The target is the long chain fatty acid-CoA synthetase Faa4p from Mycobacteriaceae, or possibly one domain of it.

Target sequence: MPTQSARTVSAQPVRSGRSIRRVVPGLTAGQCFEIEVRPEVTGWAIRIPEIGAVAHASRRAAVEIMARKYIAARTGIPLGYITVIVRD

The starting binder is an antibody Fv: VH: EVQLQQSGAELVKPGASVKLSCKASGYSFTNSYFHWVKQRPGQGLEWIGLIIASNGNTYYNEKFKTRATLTVDKSSSTAYMQLSSLTSEDSAVYYCARSYVSSDNEPYTVWGTGTTVTVSS VL: QIVLTQSPALMAASPGEKVTITCSVSSSVDSELLHWYQQKSETSPKPWIYGASTLASGVPIRFSGSGSGTSYSLTISSLEAEDAATYYCQQLQSSPITFGGGTKLEIK

The two are predicted to dock like this:
Amino acid sequence: MPTQSARTVSAQPVRSGRSIRRVVPGLTAGQCFEIEVRPEVTGWAIRIPEIGAVAHASRRAAVEIMARKYIAARTGIPLGYITVIVRD
Amino acid sequence: EVQLQQSGAELVKPGASVKLSCKASGYSFTNSYFHWVKQRPGQGLEWIGLIIASNGNTYYNEKFKTRATLTVDKSSSTAYMQLSSLTSEDSAVYYCARSYVSSDNEPYTVWGTGTTVTVSS
Amino acid sequence: QIVLTQSPALMAASPGEKVTITCSVSSSVDSELLHWYQQKSETSPKPWIYGASTLASGVPIRFSGSGSGTSYSLTISSLEAEDAATYYCQQLQSSPITFGGGTKLEIK
């Protein structure tokens, strides 16, 4: 099982280029999960190491929202508090 | 398998505070998402808040935010809820519940047996 | 906040009958974020159905869940005496997390 801890997003916007974290407008800083994204024949596999789970999306543009929904369903963190960051 | 052992019944006076505990035993305390839920006698379930065991971050129902404090102690694998300024409306059973993902990618939630709090009128 | 209205609040049925319990949601919820719990008298709630339709481990196959958007249901195809309990729906879409008021199911 993955043992990585989720991290909170910084409260201040990062403008110096020293941080890769992105603040989405309208979202409260909350629990941040790293995800790994891999193409499949019919979509995208989304690995979520911190919770030891795998989710799927049909389109790359839906990866982040599908990951957030999957995390919310399994952790109980309300959807609006969840952010995800694609791991290199 | 995680087991949740909640602290014993509390009898308290109005205006006091109570600190309830929820001790997890099992393999992975830090991969845990602890909820606290209130149930008055004969009533439904009311969510108080959530604490993330790995980093201590908390999210509250606004109804409870000024009076409830959720904490964790990783060294003892224990989650806590302190509730202050108690009134008779706080007389209830309080549950802790732990959410996590099993090795089979299945969501899983374990509820404790509850702690009865009685606020004397 | 999202309000979940369960119907009926109380019902009684005989063994072998089909039972359907509904959960009406005040605004649309993704079905993955709608869960059901069973609570028997004097005990804590137990996970019962995840994501509107997935049975929790150990739940008898006579139970099923369905729905999307604002309308969800829990069905027992052939009631057994051990199914007497209160059933709660729960949404995880938005804060605060909310539960339905419960449906108490009794055996005639």

The site centers on a helix running through K69, A73, R74 and T75, followed by the G76–P78 loop, L79 and Y81. Q31, I51 and V54 also meet the binder. Binder residues carry H: or L: for the heavy or light chain, and target residues have no prefix. Numbering is sequential along each chain and follows no antibody scheme. All outcomes are computed from predicted structures, and nothing is measured.

## Variant 1: H:V101I

H:V101, in CDR-H3, rests against I51 and R74. With isoleucine there, predicted affinity falls. The new side chain keeps only I51, while H:Y33 loses I51 and H:H35 loses its hydrogen bond to the T75 backbone. The extra bulk probably displaces its neighbors, and valine stays.

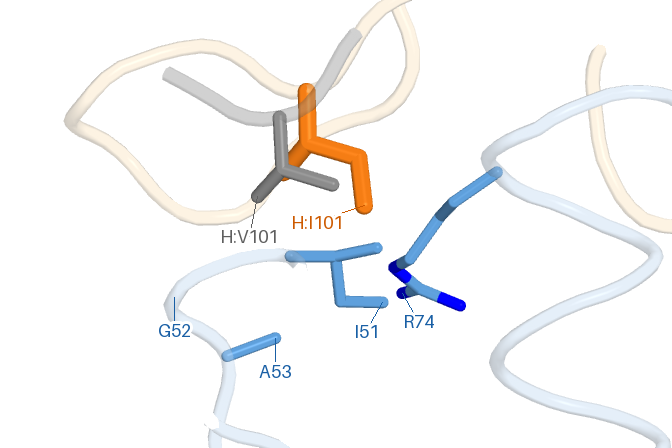
H:V101I, with the old side chain gray, the new one orange, and target residues I51, G52, A53 and R74 blue. Here and below, any dashes link polar atoms that lie close in one sampled model; a bond that most other predictions lack is treated as absent in the text.

## Variant 2: L:I97V

This mutation shortens a CDR-L3 residue that touches G76. Predicted affinity rises, making this the working design. Valine meets P78 instead, and H:N105 gains a backbone hydrogen bond to R74, although L:L92 loses A73. A smaller side chain may let the target loop settle better.

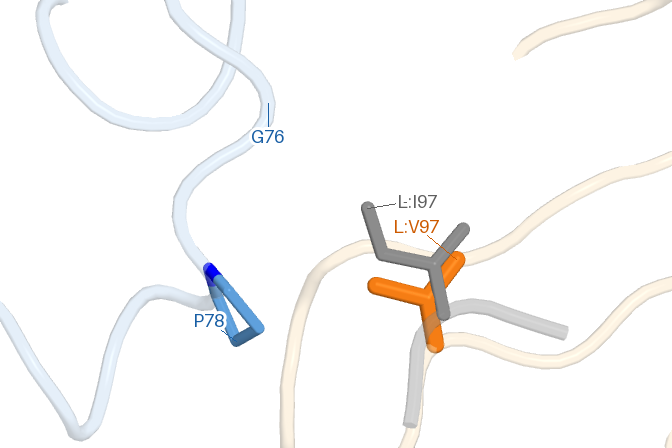
L:I97V beside G76 and P78.

## Variant 3: H:D104E + L:E32M

H:D104 in CDR-H3 has no stable contact, and L:E32 in CDR-L1 only grazes M66, K69 and A73. The pair is computed to be favorable and is kept. L:M32 lies against M66, K69 and Y70, while H:E104 stays free. Methionine plausibly suits the nonpolar parts of these side chains, though its effect is not isolated.

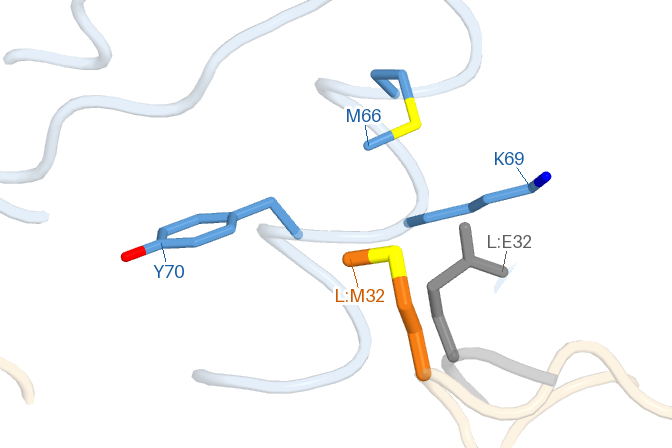
L:E32M with M66, K69 and Y70.

## Variant 4: H:Y33M

Methionine replaces a CDR-H1 tyrosine that contacts I51, T75 and I77. Predicted affinity decreases sharply, so tyrosine remains. H:M33 misses I51, H:H35 and L:H35 lose their hydrogen bonds to the target backbone, and L:M32 leaves M66, though H:I52 gains I77. The broad ring seems to help seat the whole interface.

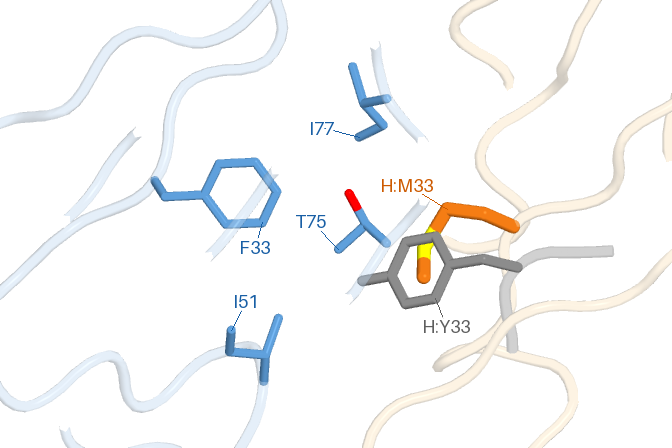
H:Y33M among F33, I51, T75 and I77.

## Variant 5: H:F34M + H:S99Y

H:F34 in CDR-H1 makes no lasting contact, while H:S99 in CDR-H3 touches T75. This variant is more likely to bind, by the model, and becomes the working design. H:Y99 spans R74, T75 and G76, L:L92 regains A73, and L:Q93 forms a main-chain hydrogen bond with L79. Fuller coverage of the helix end is a likely reason, but H:M34, still off the target, could act indirectly.

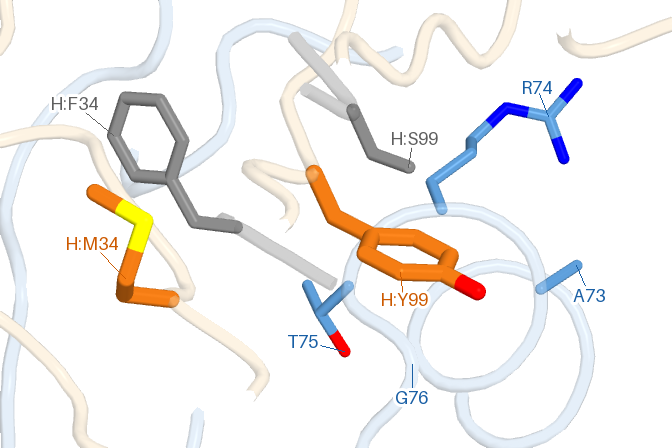
H:F34M + H:S99Y, shown with A73, R74, T75 and G76.

## Variant 6: H:H35L + L:V97E

H:H35 in CDR-H1 hydrogen-bonds to the T75 backbone and touches G76, and L:V97 meets P78. The combination is predicted to be strongly deleterious and is dropped. The model cannot place this binder reliably, so its contacts are unknown. Removing a hydrogen bond and burying a charge could each be responsible.

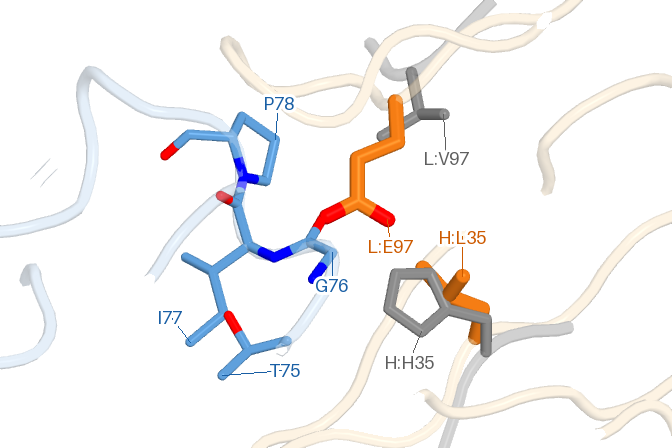
H:H35L + L:V97E laid onto the earlier design's pose, with T75, G76, I77 and P78.

## Variant 7: H:Y100I + H:N105D

In CDR-H3, H:Y100 skims R74, while H:N105 touches A53 and hydrogen-bonds to the V54 backbone. Predicted affinity holds about level, and the working design stands. Both new residues only brush R74, and L:L92 loses A73. The asparagine's contacts appear dispensable.

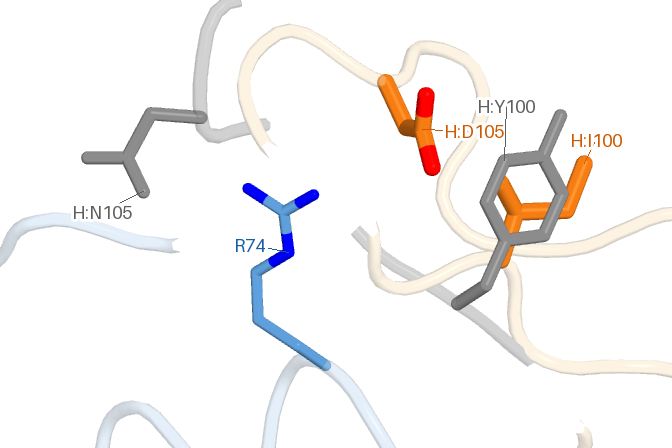
H:Y100I + H:N105D near R74, with the old binder laid onto the new pose.

## Variant 8: H:L50F + H:Y99K

H:L50 in CDR-H2 sits against I77, and H:Y99 covers R74 through G76. This pair is computed to be unfavorable and is set aside. H:F50 adds Y81, but H:K99 gives up R74. H:Y33 also loses I51, L:M32 loses M66, and L:H35 loses its bond to A73. Lysine may be repelled by R74, or phenylalanine may crowd the interface.

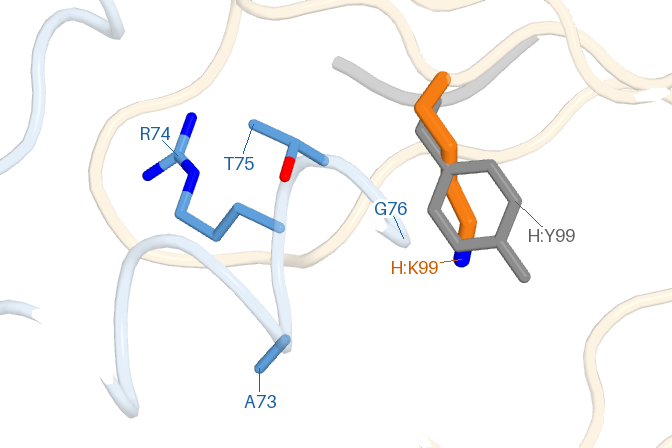
H:Y99K with A73, R74, T75 and G76.

## Variant 9: H:N105D + H:T109I

The mutation at H:N105, which contacts A53 and V54, now comes with one at H:T109, a CDR-H3 residue with no regular target partner. The result is predicted to be neutral, and neither is adopted. Neither new residue engages the target, and H:V101 loses R74, apparently at little cost.

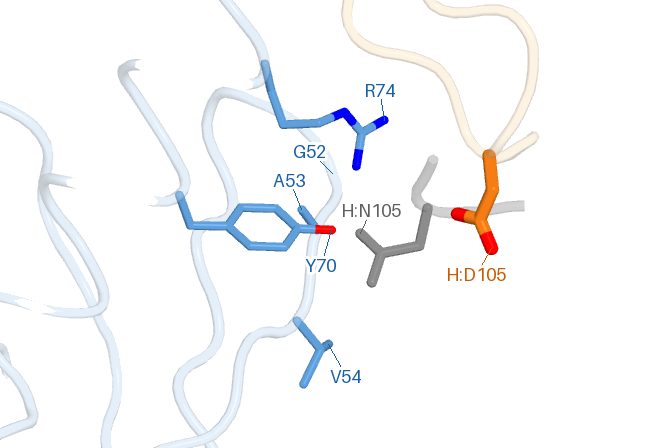
H:N105D with G52, A53, V54, Y70 and R74.

## Variant 10: H:N105D

Here the asparagine facing A53 and V54 changes alone. Predicted affinity is essentially unchanged, as is the working design. Aspartate holds no contact, H:V101 loses R74, and L:L92 loses A73. The bond to V54 may be worth little more than the bonds to water it replaces.

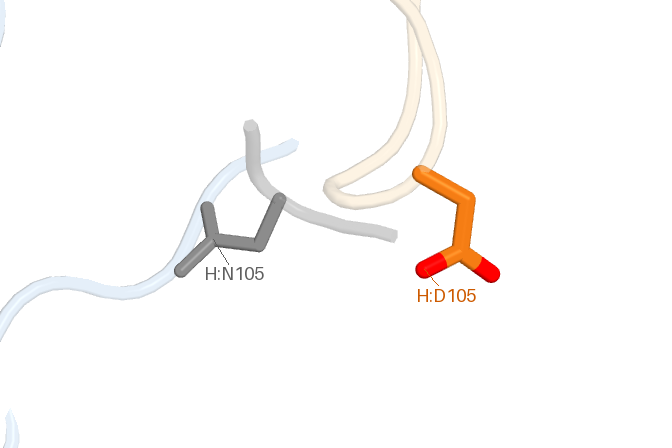
H:N105D, with the old binder laid onto the new pose and no target residue close enough to draw.

## Variant 11: H:Y33M

This mutation returns in a working design that now carries H:M34 and H:Y99, where H:Y33 touches F33, I51, T75 and I77. The variant is less likely to bind, by the model, and is discarded. Methionine keeps only T75 and I77, H:Y99 loses R74, and H:V101 loses I51. A flexible chain again seems a poor substitute for the ring.

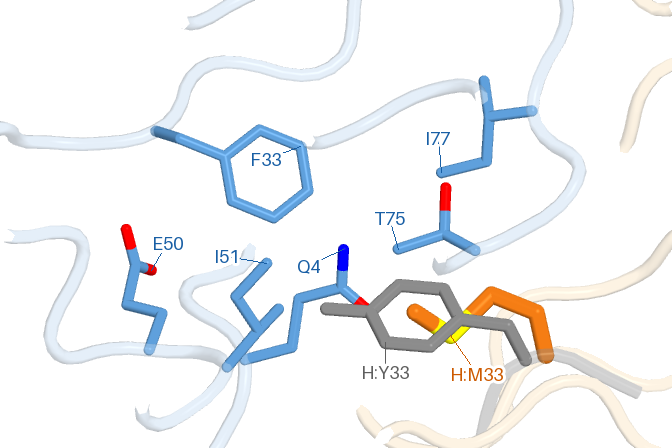
H:Y33M with target residues including F33, I51, T75 and I77.

## Variant 12: H:N31S + H:Y99N

H:N31 in CDR-H1 has no persistent contact, whereas H:Y99 lies across R74, T75 and G76. Predicted affinity stays about the same, and the working design is retained. H:N99 touches T75 and hydrogen-bonds to the R74 backbone, while L:Q93 loses its bond with L79. The new polar contact may make up for the lost ring.

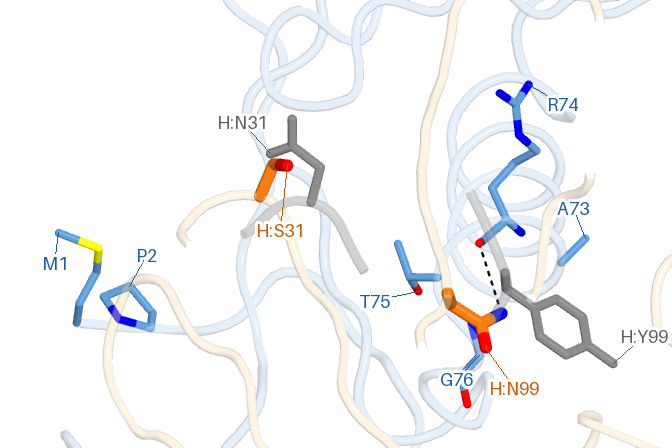
H:N31S + H:Y99N with target residues including A73, R74, T75 and G76.

## Variant 13: H:S28T

H:S28 in CDR-H1 does not engage the target. Threonine is predicted to be neutral and is not carried forward. It also stays clear, so its added methyl group probably has nothing to act on.

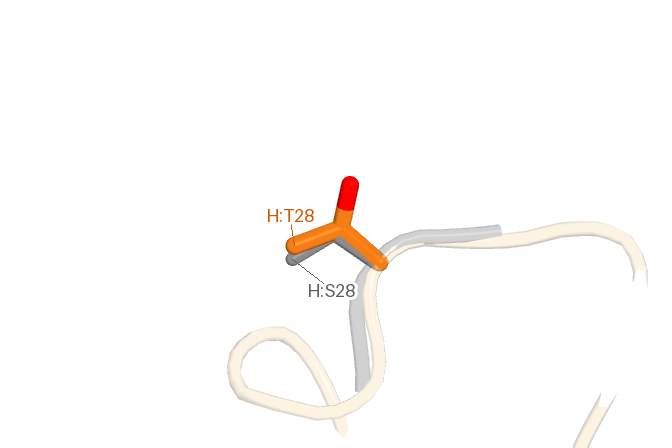
H:S28T, with the old binder laid onto the new pose and no target residue near enough to show.

## Variant 14: L:Q93D + L:S94L

In CDR-L3, L:Q93 shares a main-chain hydrogen bond with L79, and L:S94 lightly brushes P78. Predicted affinity decreases, so both original residues stay. The new residues preserve those interactions, and only the L:L92 contact with A73 disappears. Neutral variants lose that too, so the contacts do not explain this result.

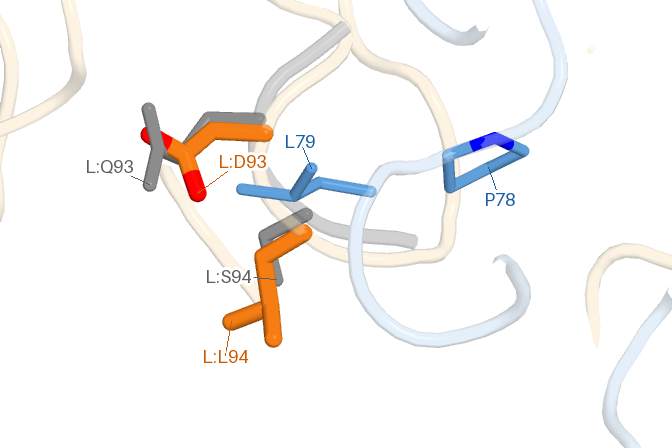
L:Q93D + L:S94L beside P78 and L79.

## Variant 15: L:M32W + L:S95L

L:M32 contacts M66, K69 and Y70, and L:S95 in CDR-L3 contacts P78 and Y81. Enlarging both is computed to be unfavorable, and the pair is dropped. The new side chains reach the same partners, leaving the cause unclear, though either could fit too tightly.

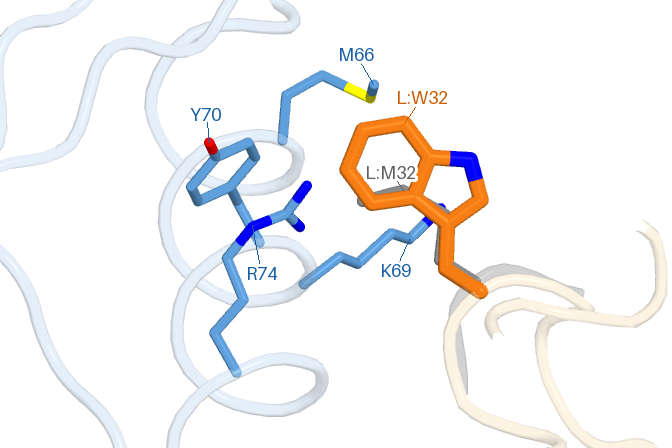
L:M32W with M66, K69, Y70 and R74.

## The resulting design

The best design is variant 5, which carries H:F34M + H:S99Y + H:D104E + L:E32M + L:I97V. Its predicted affinity is far above that of the start, and its interface is modelled with confidence.

Final sequence: VH: EVQLQQSGAELVKPGASVKLSCKASGYSFTNSYMHWVKQRPGQGLEWIGLIIASNGNTYYNEKFKTRATLTVDKSSSTAYMQLSSLTSEDSAVYYCARYYVSSENEPYTVWGTGTTVTVSS VL: QIVLTQSPALMAASPGEKVTITCSVSSSVDSMLLHWYQQKSETSPKPWIYGASTLASGVPIRFSGSGSGTSYSLTISSLEAEDAATYYCQQLQSSPVTFGGGTKLEIK

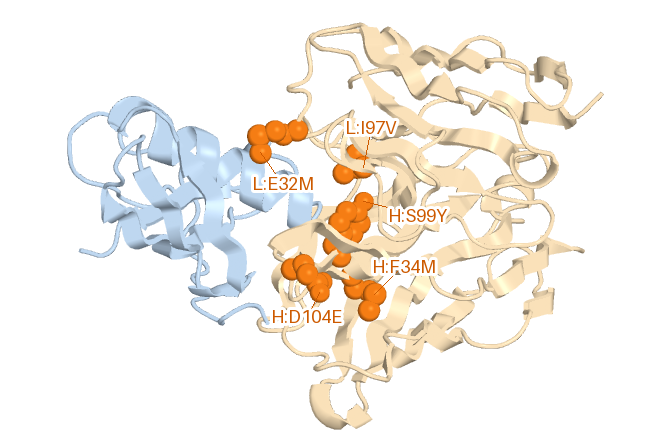
The whole final complex, with the target pale blue, the binder pale orange, and side chains that differ from the start as orange spheres.

## What the target wants

The predictions favor a close, largely uncharged fit around the helix end and loop from A73 to Y81. They prefer tyrosine at H:33, bridging I51 and I77, and a residue at H:99 that engages R74, whether tyrosine by packing or asparagine by a hydrogen bond. Histidines at H:35 and L:35 bond to the target backbone, and predicted affinity falls in every variant that loses either bond. On the light chain, the model favors a compact valine at L:97 against P78 and, on evidence from paired mutations, methionine at L:32 along M66, K69 and Y70.

H:S28, H:N31, H:Y100, H:N105 and H:T109 tolerate the substitutions tried, without predicted gain. The predictions argue against methionine at H:33 and isoleucine at H:101. They also disfavor H:H35L + L:V97E, H:L50F + H:Y99K, L:Q93D + L:S94L and L:M32W + L:S95L, pairs that bring new charge or bulk to the interface, although the responsible mutation in each is unresolved.